Scientist: The target is nicotinamide-nucleotide adenylyltransferase from Methanobrevibacter: MNKVRGILIGRMQPVHNGHMQIIDKILDEVDEIIIGIGSAQLSHEIKDPFTAGERILMMSQALAERDVDPSRYYIIPMQDINFNAIWVAHVKMITPPFSIVYSGNPLVKQLFSEEGFEVRQPPLYDRLHLSGTEVRKRILNDDNWQELVPDATVKILNEINGVNRLKNLSVKEISDI

The starting design is a 63-residue minibinder: DEYAKEIIEILKKHPDDISGHPKAQKIFFDIIYDVDDEEEDELLKELLKYLKEILEKRKKKKK

Predicted structure:
């Protein structure tokens, strides 16, 4: 009895509605999804403000809000390794077996394809131009960032004082003014 | 993609060259983990540029 598993890897800085829409569509195609939280060792930086633990909590609570069965997903933090050429082998070592990779990124597609994996384009939702960059930009500008993220992400940012964290990180950059 | 294939060829031929260069490491993982980022082509070009610069410095040191 072999499960069909897909993998989706992203920074999730923070988890936003685009991630959740992609995950919903992937779960229509696979039995289980592996959700890789990239650059797990980075936090408290302008492009990477939130810890891996905070992002894991955002993702797990966002999945619970959507009534996704916990048996259908794995949330796995992934550190940046020093040997880029073996990144696929590293991913395989720290994850359950998977056969389908969801990525539109040309470098990810090439790396996994060379190792014999099937690579699928993630479902795109062009009507929503969602990105971590746009979410973080709106936070810094006091714009409506909450509409772009799950309620879980809003709750967690409030609990960790995440808006102030990001603003404090940006103090030494003039571009945010 | 042409840039992605060229980058991978360099990484295969020179597997140790990137591990010692933090900027190239960061660009690589910025690309890998920002798969939905709007600037993929620019980051790929930047990574390729940095990889070539690393290789050129290595040639000059051998002389």
């Amino acid at each position: 009895m072999n499960k069909v598993r897909g993998i989706l890897i992203g920074r999730m800085q923070p988890v936003h509605n685009g991630h959740m829409q992609i995950i919903d569509k992937i779960l229509d195609e696979v039995d289980e999804i592996i959700i890789g939280i990239g650059s797990a060792q980075l936090s408290h930086e302008i492009k990477d403000p939130f810890t891996a633990g905070e992002r894991i909590l955002m993702m797990s609570q966002a999945l619970a809000e959507r009534d996704v069965d916990p048996s259908r997903y794995y949330i796995i933090p992934m550190q940046d390794i020093n040997f880029n050429a073996i990144w696929v082998a590293h991913v395989k070592m720290i994850t359950p077996p998977f056969s389908i990779v969801y990525s539109g990124n040309p470098l990810v597609k090439q790396l996994f394809s060379e190792e014999g994996f099937e690579v699928r384009q993630p479902p795109l939702y062009d009507r929503l131009h969602l990105s971590g960059t746009e979410v973080r930009k709106r936070i810094l500008n006091d714009d409506n960032w909450q509409e772009l993220v799950p309620d879980a992400t809003v709750k967690i940012l409030n609990e960790i004082n995440g808006v102030n964290r990001l603003k404090n990180l940006s103090v030494k950059e003039i571009s945010d003014i | 993609d042409e840039y992605a294939k060229e980058i991978i060829e360099i990484l295969k031929k020179h597997p140790d060259d990137i591990s010692g260069h933090p900027k190239a490491q960061k660009i690589f993982f910025d690309i890998i983990y920002d798969v939905d980022d709007e600037e993929e082509d620019e980051l790929l070009k930047e990574l390729l540029k940095y990889l070539k610069e690393i290789l050129e410095k290595r040639k000059k040191k051998k002389k």

Where does it sit?

Colleague: Its helices gather around the target's Pro106, Leu107 and Leu111, with the second also meeting Trp87 and the loop from Asp80 to Asn84. Binder Tyr33 reaches toward target Ile9 and Arg11. Every structure and binding effect here is computed rather than measured.

Scientist: What happens with Ile32 to Val and Val35 to Asp in the binder?

Colleague: This mutant outperforms the start in silico and becomes the current lead. Val32, in the second helix, keeps the contacts with target Trp87, Leu107 and Val108. In the following loop, Val35 only grazes target Ile9, whereas Asp35 hydrogen-bonds to His19 and the backbone of Arg11 and Met12. A carboxylate suits such donors and probably explains the gain, though neither mutation is tested alone.

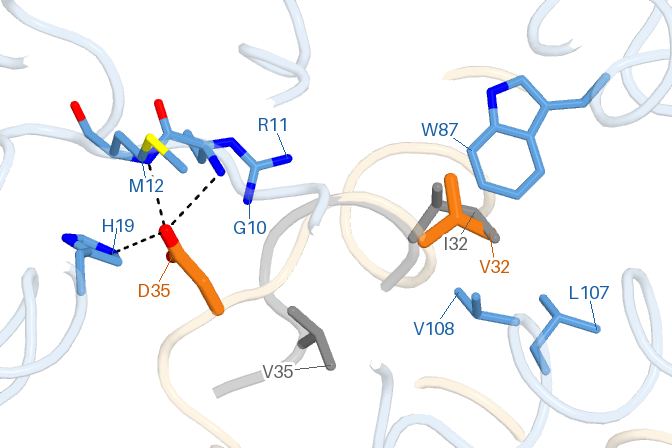
Ile32 to Val and Val35 to Asp, old side chains gray and new orange, with target Arg11, Met12, His19 and Trp87 in blue. Dashes in these pictures mark polar contacts in a single prediction; the discussion ignores those that don't recur across predictions.

Scientist: And Asp37 to Glu, in that loop?

Colleague: It makes no clear predicted difference, so Asp37 stays. Either acid forms a salt bridge with target Arg127. The longer Glu also bonds to the target's Gly104 backbone, but contacts lost elsewhere, with target Met78 and Gly132, may offset that.

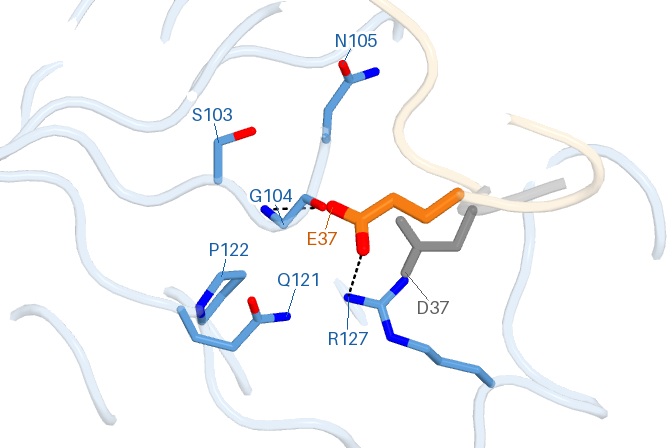
Asp37 to Glu, beside target Gly104 and Arg127.

Scientist: How about Ile8 to Val, in the first helix?

Colleague: That is expected to help, and it is kept. Ile8 touches target Leu107, Gln110, Leu111 and Glu114, while Val retains just Gln110 and Leu111. Lost contacts don't explain a gain, but the smaller side chain may let the helices fit together more comfortably.

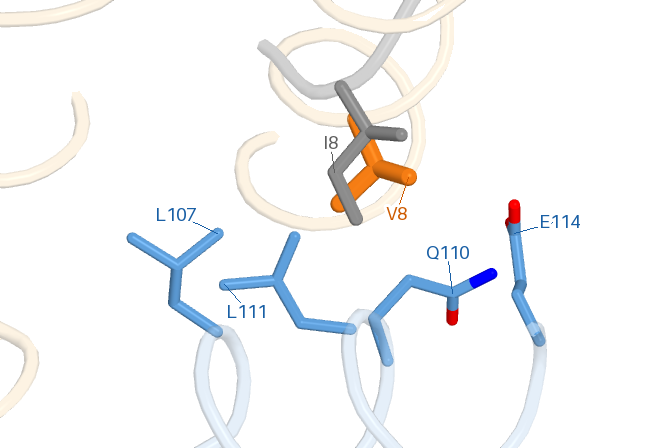
Ile8 to Val, with target Leu107, Gln110, Leu111 and Glu114.

Scientist: What about Glu38 to Asp with Glu40 to Asp?

Colleague: The mutant ties with the current lead in silico and is set aside. Shortening the acids costs loop residue 38 its hydrogen bond to target Thr133, and third-helix residue 40 its bond to target Asn105. Those bonds seem dispensable.

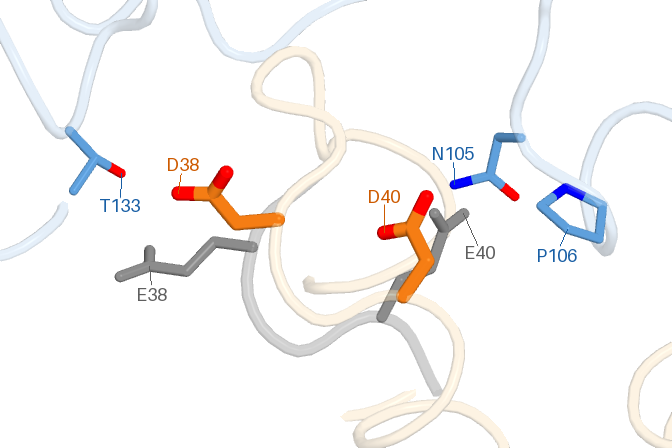
Glu38 to Asp and Glu40 to Asp, near target Asn105, Pro106 and Thr133.

Scientist: Take Asp1 to Asn, Ile18 to Phe and Asp36 to Pro.

Colleague: Together they are expected to hurt. Loop residue Asp36 hydrogen-bonds to target Gly132 and Thr133 and pairs with Arg136. Proline loses all that and touches target Leu8 instead. This is the likeliest cause, although Phe18 also loosens contact with target Asn84, while Asn1 gains contact with Pro106.

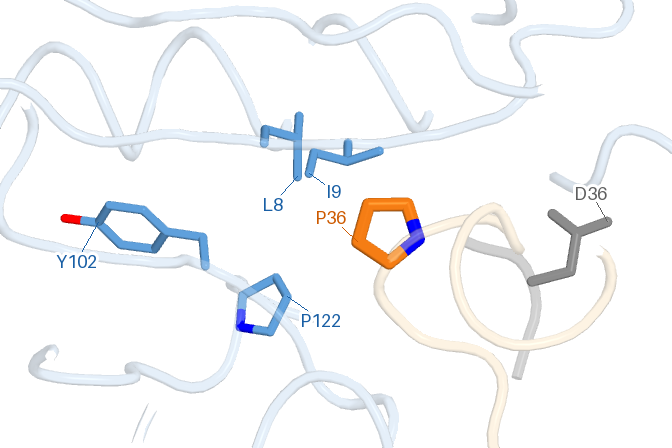
Asp36 to Pro, with the old binder laid onto the new pose, near target Leu8 and Tyr102.

Scientist: And Ile18 to Trp, Asp35 to His and Leu44 to His?

Colleague: This combination underperforms in silico. His35 gives up the bonds to target Arg11, Met12 and His19 for a backbone bond to Arg127, suggesting that its ring cannot replace the carboxylate. The others may contribute: Trp18 trades target Asn84 for Phe83, and His44 puts a polar ring against target Leu107.

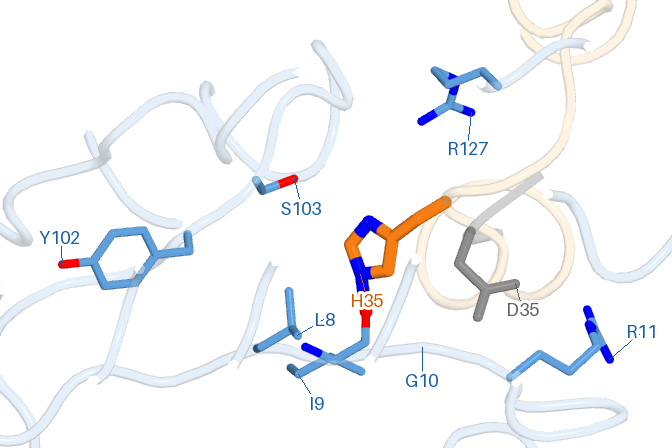
Asp35 to His, with target Gly10, Arg11 and Arg127.

Scientist: What comes of Leu11 to Ile, Phe29 to Asn and Asp41 to Glu?

Colleague: They are expected to help, and all join the current lead. Ile11 rests against target Asn84 and Ala85, where Leu only brushes Ala85. In the second helix, Asn29 sheds Phe's contacts with target Asn84 and Trp87 but hydrogen-bonds to the Ile81 backbone. Position 41 has no stable partner either way, so a better fit along this target loop is a plausible reason.

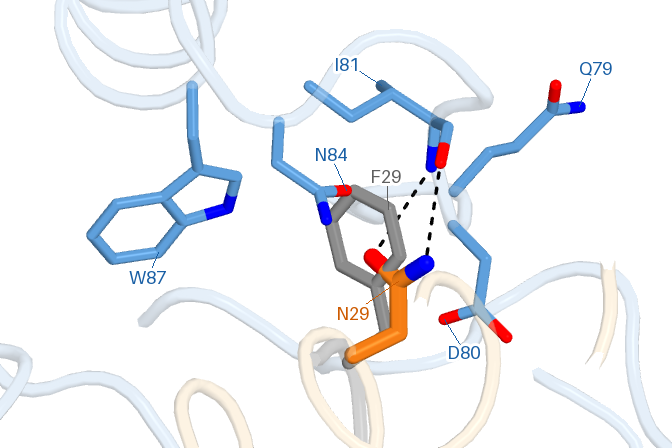
Phe29 to Asn, among target Asp80, Ile81, Asn84 and Trp87.

Scientist: How does Asp30 to Trp fare?

Colleague: It is predicted to be neutral, and Asp30 remains. The backbone bond to target Arg11 survives, and the ring lies against Arg11 and Lys47. Contacts with target Thr133 and Asn105 slip elsewhere, perhaps cancelling any benefit.

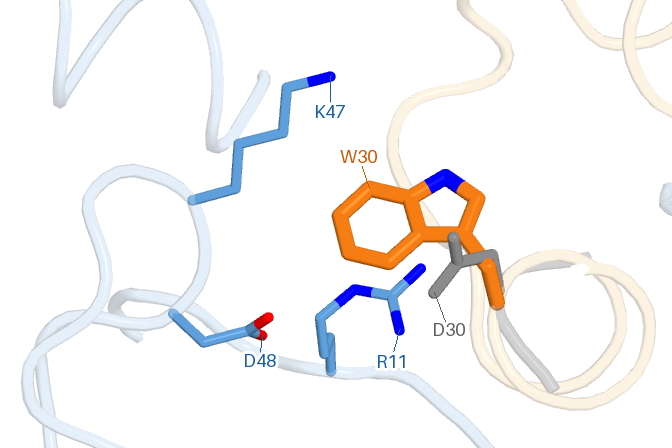
Asp30 to Trp, beside target Arg11 and Lys47.

Scientist: And Ile31 to Val, Tyr33 to Phe and Lys63 to Gln?

Colleague: The prediction hardly moves, so none is kept. Phe33 loses Tyr's hydrogen bonds to target Gln79 and Trp87 but still nestles among Ile9, Gly38, Ser39, Met78 and Trp87, suggesting that the ring matters more than the hydroxyl. Val31 preserves the contacts with target Asn105 and Leu107, and position 63 has no lasting ones.

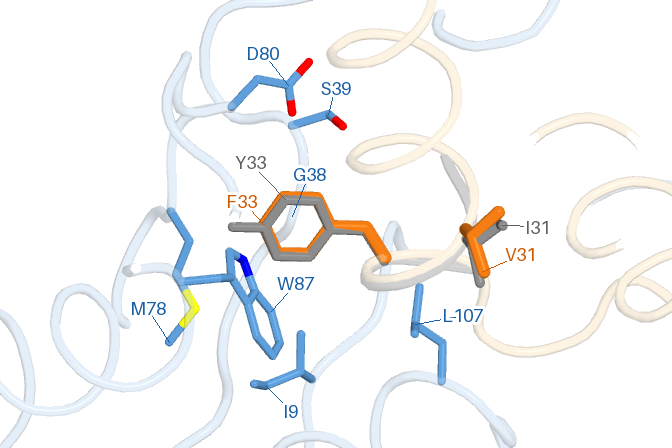
Tyr33 to Phe and Ile31 to Val, with target Ile9, Met78, Trp87 and Leu107.

Scientist: What about Ile7 to Met with Leu44 to Phe?

Colleague: The pair underperforms in silico. Ile7 leans on target Leu107, and the more flexible Met finds no steady hold. Phe44 meets target Pro106 and Leu107 just as Leu does. Lost hydrophobic cover or the ring's bulk could be responsible.

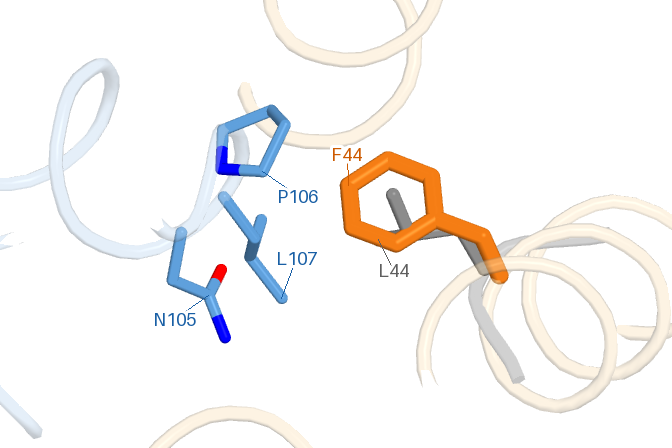
Leu44 to Phe, near target Pro106 and Leu107.

Scientist: Suppose we change Val8 to Leu.

Colleague: That is expected to hurt. Leu adds target Glu114 to Val's contacts with Gln110 and Leu111, but binder Ile7 leaves target Leu107, and binder Lys12 loses its salt bridge to target Glu115. With Ile also trailing Val, this spot seems to prefer a compact side chain.

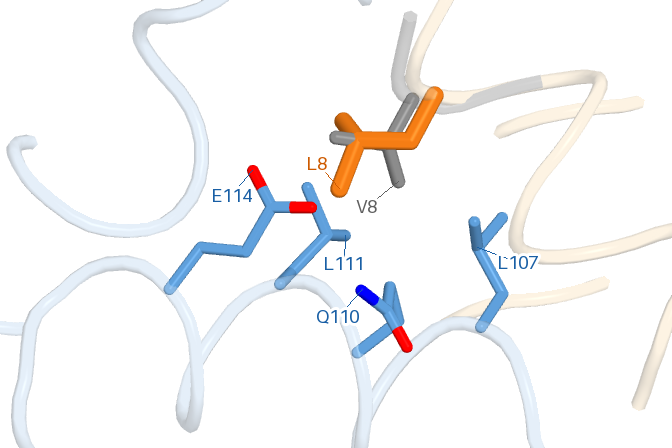
Val8 to Leu, with target Gln110, Leu111 and Glu114.

Scientist: And Gln25 to Lys, in the second helix?

Colleague: It comes out level in silico, so Gln25 stays. Lys replaces a bond to the target's Asn82 backbone with another to that residue, and touches Ile81, apparently an even exchange. Binder Asp36 also loses its salt bridge to target Arg136 without evident cost.

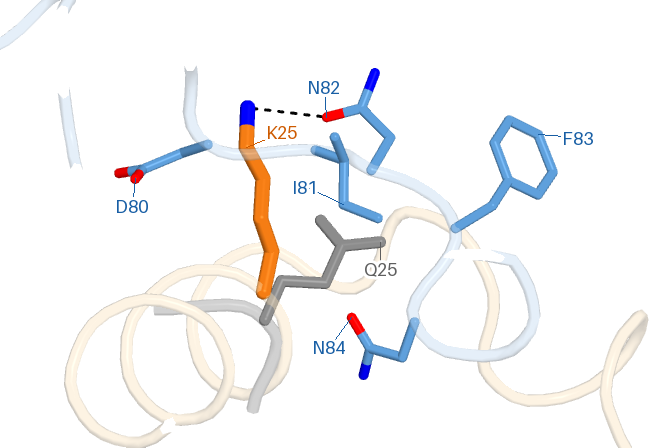
Gln25 to Lys, beside target Ile81 and Asn82.

Scientist: How about Lys5 to Gln, Asn29 to Arg and Asp36 to Tyr?

Colleague: This mutant underperforms in silico by a wide margin. Tyr36 lies against target Arg127, abandoning Asp's bonds to Gly132, Thr133 and Arg136. Arg29 gains a salt bridge with target Asp80 but loses the Ile81 backbone bond, while position 5 still touches target Gln110. The lost polar anchors probably matter most, though their shares can't be separated.

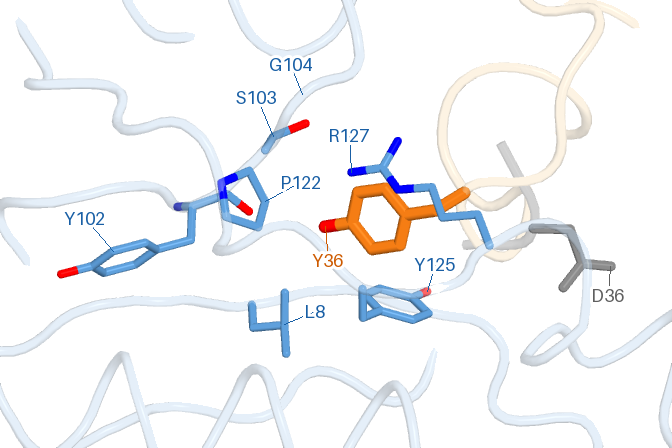
Asp36 to Tyr, near target Tyr102, Tyr125 and Arg127.

Scientist: What of Val8 to Met, Ile11 to Leu and Asp35 to Ser?

Colleague: They are expected to hurt greatly. Ser35 still bonds to target His19, but the short, neutral side chain loses the backbone of Arg11 and Met12. Leu11 lets go of target Ala85, and Met8 reaches target Leu107 while binder Ile7 loses it. Each could contribute.

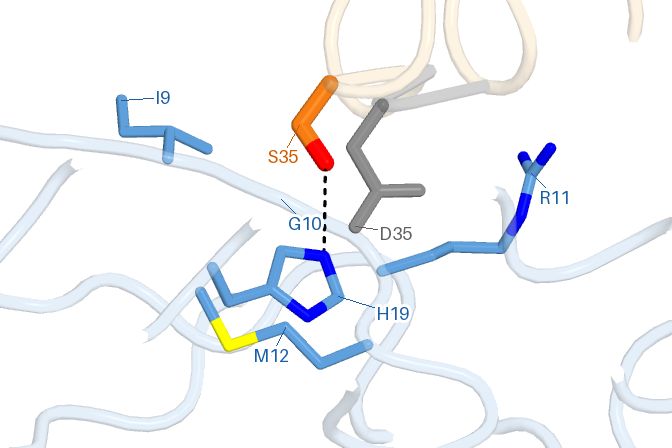
Asp35 to Ser, with target Arg11, Met12 and His19.

Scientist: And Asp37 to Leu, Glu38 to Gly and Glu40 to Met?

Colleague: The mutant outperforms the current lead in silico and replaces it. Asp37 has no steady partner by this point, whereas Leu37 settles against target Gly104, Asn105 and Arg127. Met40 exchanges a hydrogen bond to target Asn105 for contact with Pro106, and position 38 stays free. Nonpolar contact may suit this surface better than clustered acids, and glycine may help the loop adjust, since binder Asp34 and Asp35 gain backbone bonds to the target.

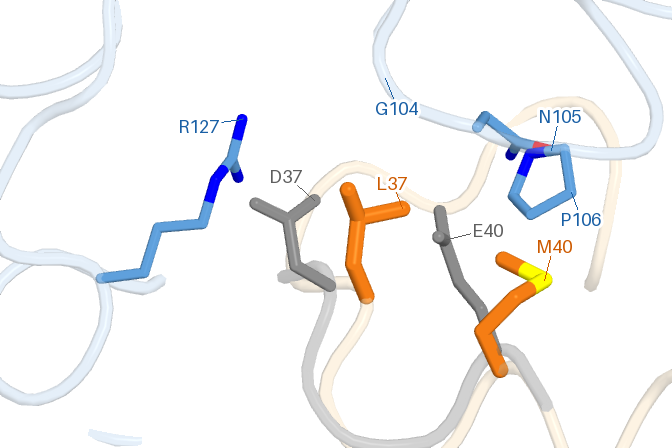
Asp37 to Leu and Glu40 to Met, with target Gly104, Asn105, Pro106 and Arg127.

Scientist: What happens with Phe28 to Tyr, Asp36 to Pro and Leu37 to Glu?

Colleague: In silico, that underperforms severely. Phe28, in the second helix, contacts target Asn84, Trp87, Leu107 and Leu111. Tyr keeps only Leu107, perhaps because its hydroxyl fits poorly in that largely hydrophobic patch. Pro36 also forfeits the bonds to target Gly132 and Thr133, and Glu37 leaves Leu's site for target Ser131, so no single mutation takes the blame.

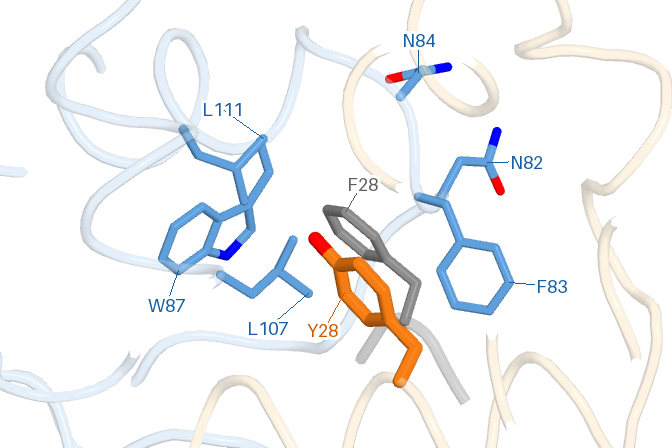
Phe28 to Tyr, among target Asn84, Trp87, Leu107 and Leu111.

Scientist: Consider Ser19 to Lys, Ile27 to Met and Glu39 to Gly.

Colleague: The set is expected to help and is carried forward. Its own contacts don't say why: loop residue 19 touches target Phe83 before and after, and the others have no stable partners. The effect may be indirect, as binder Gln25 gains bonds to the target backbone at Phe83 and Asn84, although binder Asp30 comes near the like charge of target Asp80.

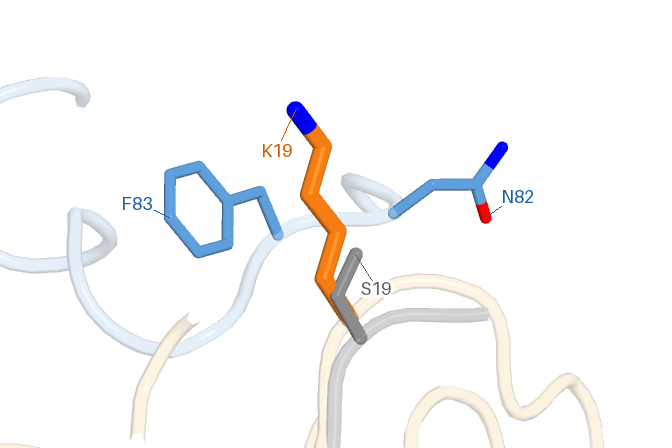
Ser19 to Lys, beside target Asn82 and Phe83.

Scientist: And Asp1 to Ser?

Colleague: No real change is predicted, and Asp1 stays. Both touch target Pro106, so this terminal side chain's charge seems unimportant.

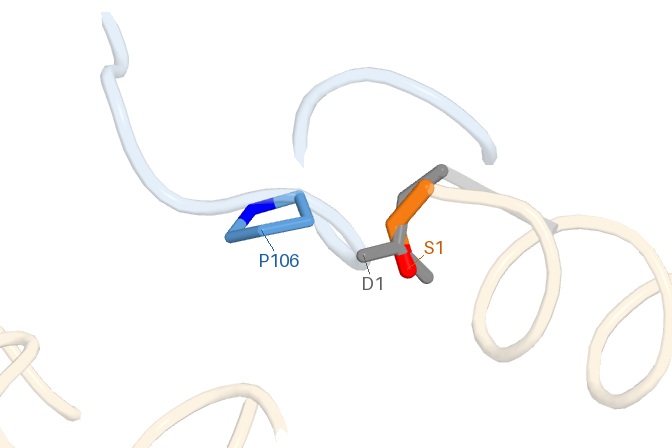
Asp1 to Ser, beside target Pro106.

Scientist: What about Ile11 to Ser, Lys19 to Asp and Asn29 to Tyr?

Colleague: That mutant is expected to hurt. Tyr29 keeps the bond to target Ile81 and adds contact with Trp87, and Asp19 still touches target Phe83. However, the smaller Ser11 loses target Asn84, and binder Gln25 loses its bonds to the Phe83 and Asn84 backbone. A looser hold on that loop may outweigh what the ring adds.

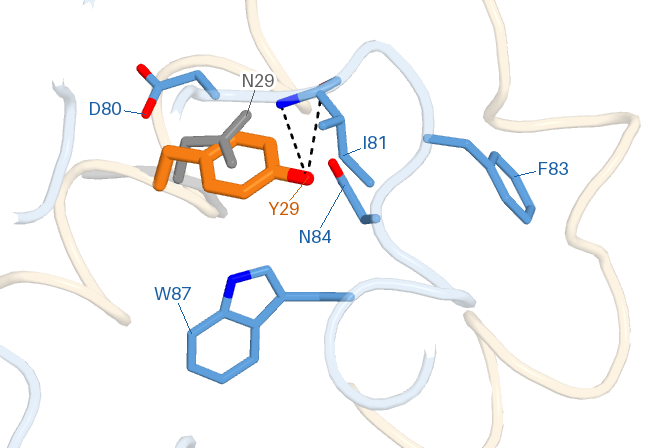
Asn29 to Tyr, with target Asp80, Ile81 and Trp87.

Scientist: Which design is best overall?

Colleague: The current lead, which far outperforms the start in silico: DEYAKEIVEIIKKHPDDIKGHPKAQKMFNDIVYDDDLGGMEELLKELLKYLKEILEKRKKKKK

It carries Ile8 to Val, Leu11 to Ile, Ser19 to Lys, Ile27 to Met, Phe29 to Asn, Ile32 to Val, Val35 to Asp, Asp37 to Leu, Glu38 to Gly, Glu39 to Gly, Glu40 to Met and Asp41 to Glu. Its interface is predicted with confidence.

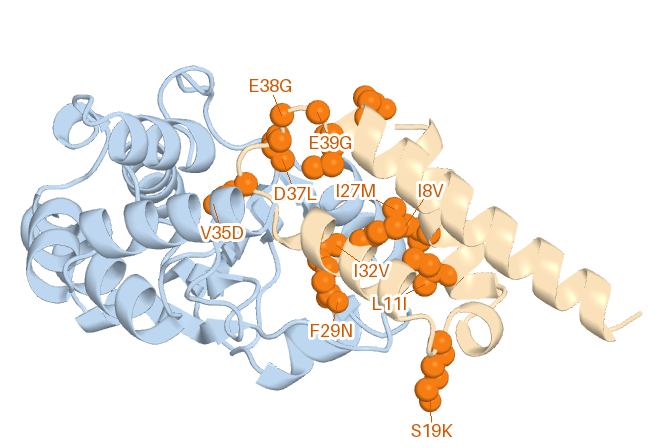
The final complex, target pale blue and binder pale orange, with side chains that differ from the start as orange spheres.

Scientist: So what does this target want from a binder?

Colleague: The predictions favor short acids at binder positions 35 and 36, the first bonding to target Arg11, Met12 and His19, the second to Gly132 and Thr133. Every mutant replacing either Asp underperforms, though always alongside other mutations.

They also favor close hydrophobic cover over target Trp87, Leu107 and Leu111, supplied by binder Ile7, a compact Val8, Phe28 and Val32, with an aromatic ring at 33 and nonpolar side chains at 37 and 40. Along the target loop from Asp80 to Ala85, they favor binder Ile11 and the amides of Gln25 and Asn29, which bond to its backbone.

They argue against anything larger than Val at binder position 8 and, less certainly, against Tyr at 28 or large side chains at 29. Extra contact alone often brings no predicted gain, particularly when other contacts slip as it forms.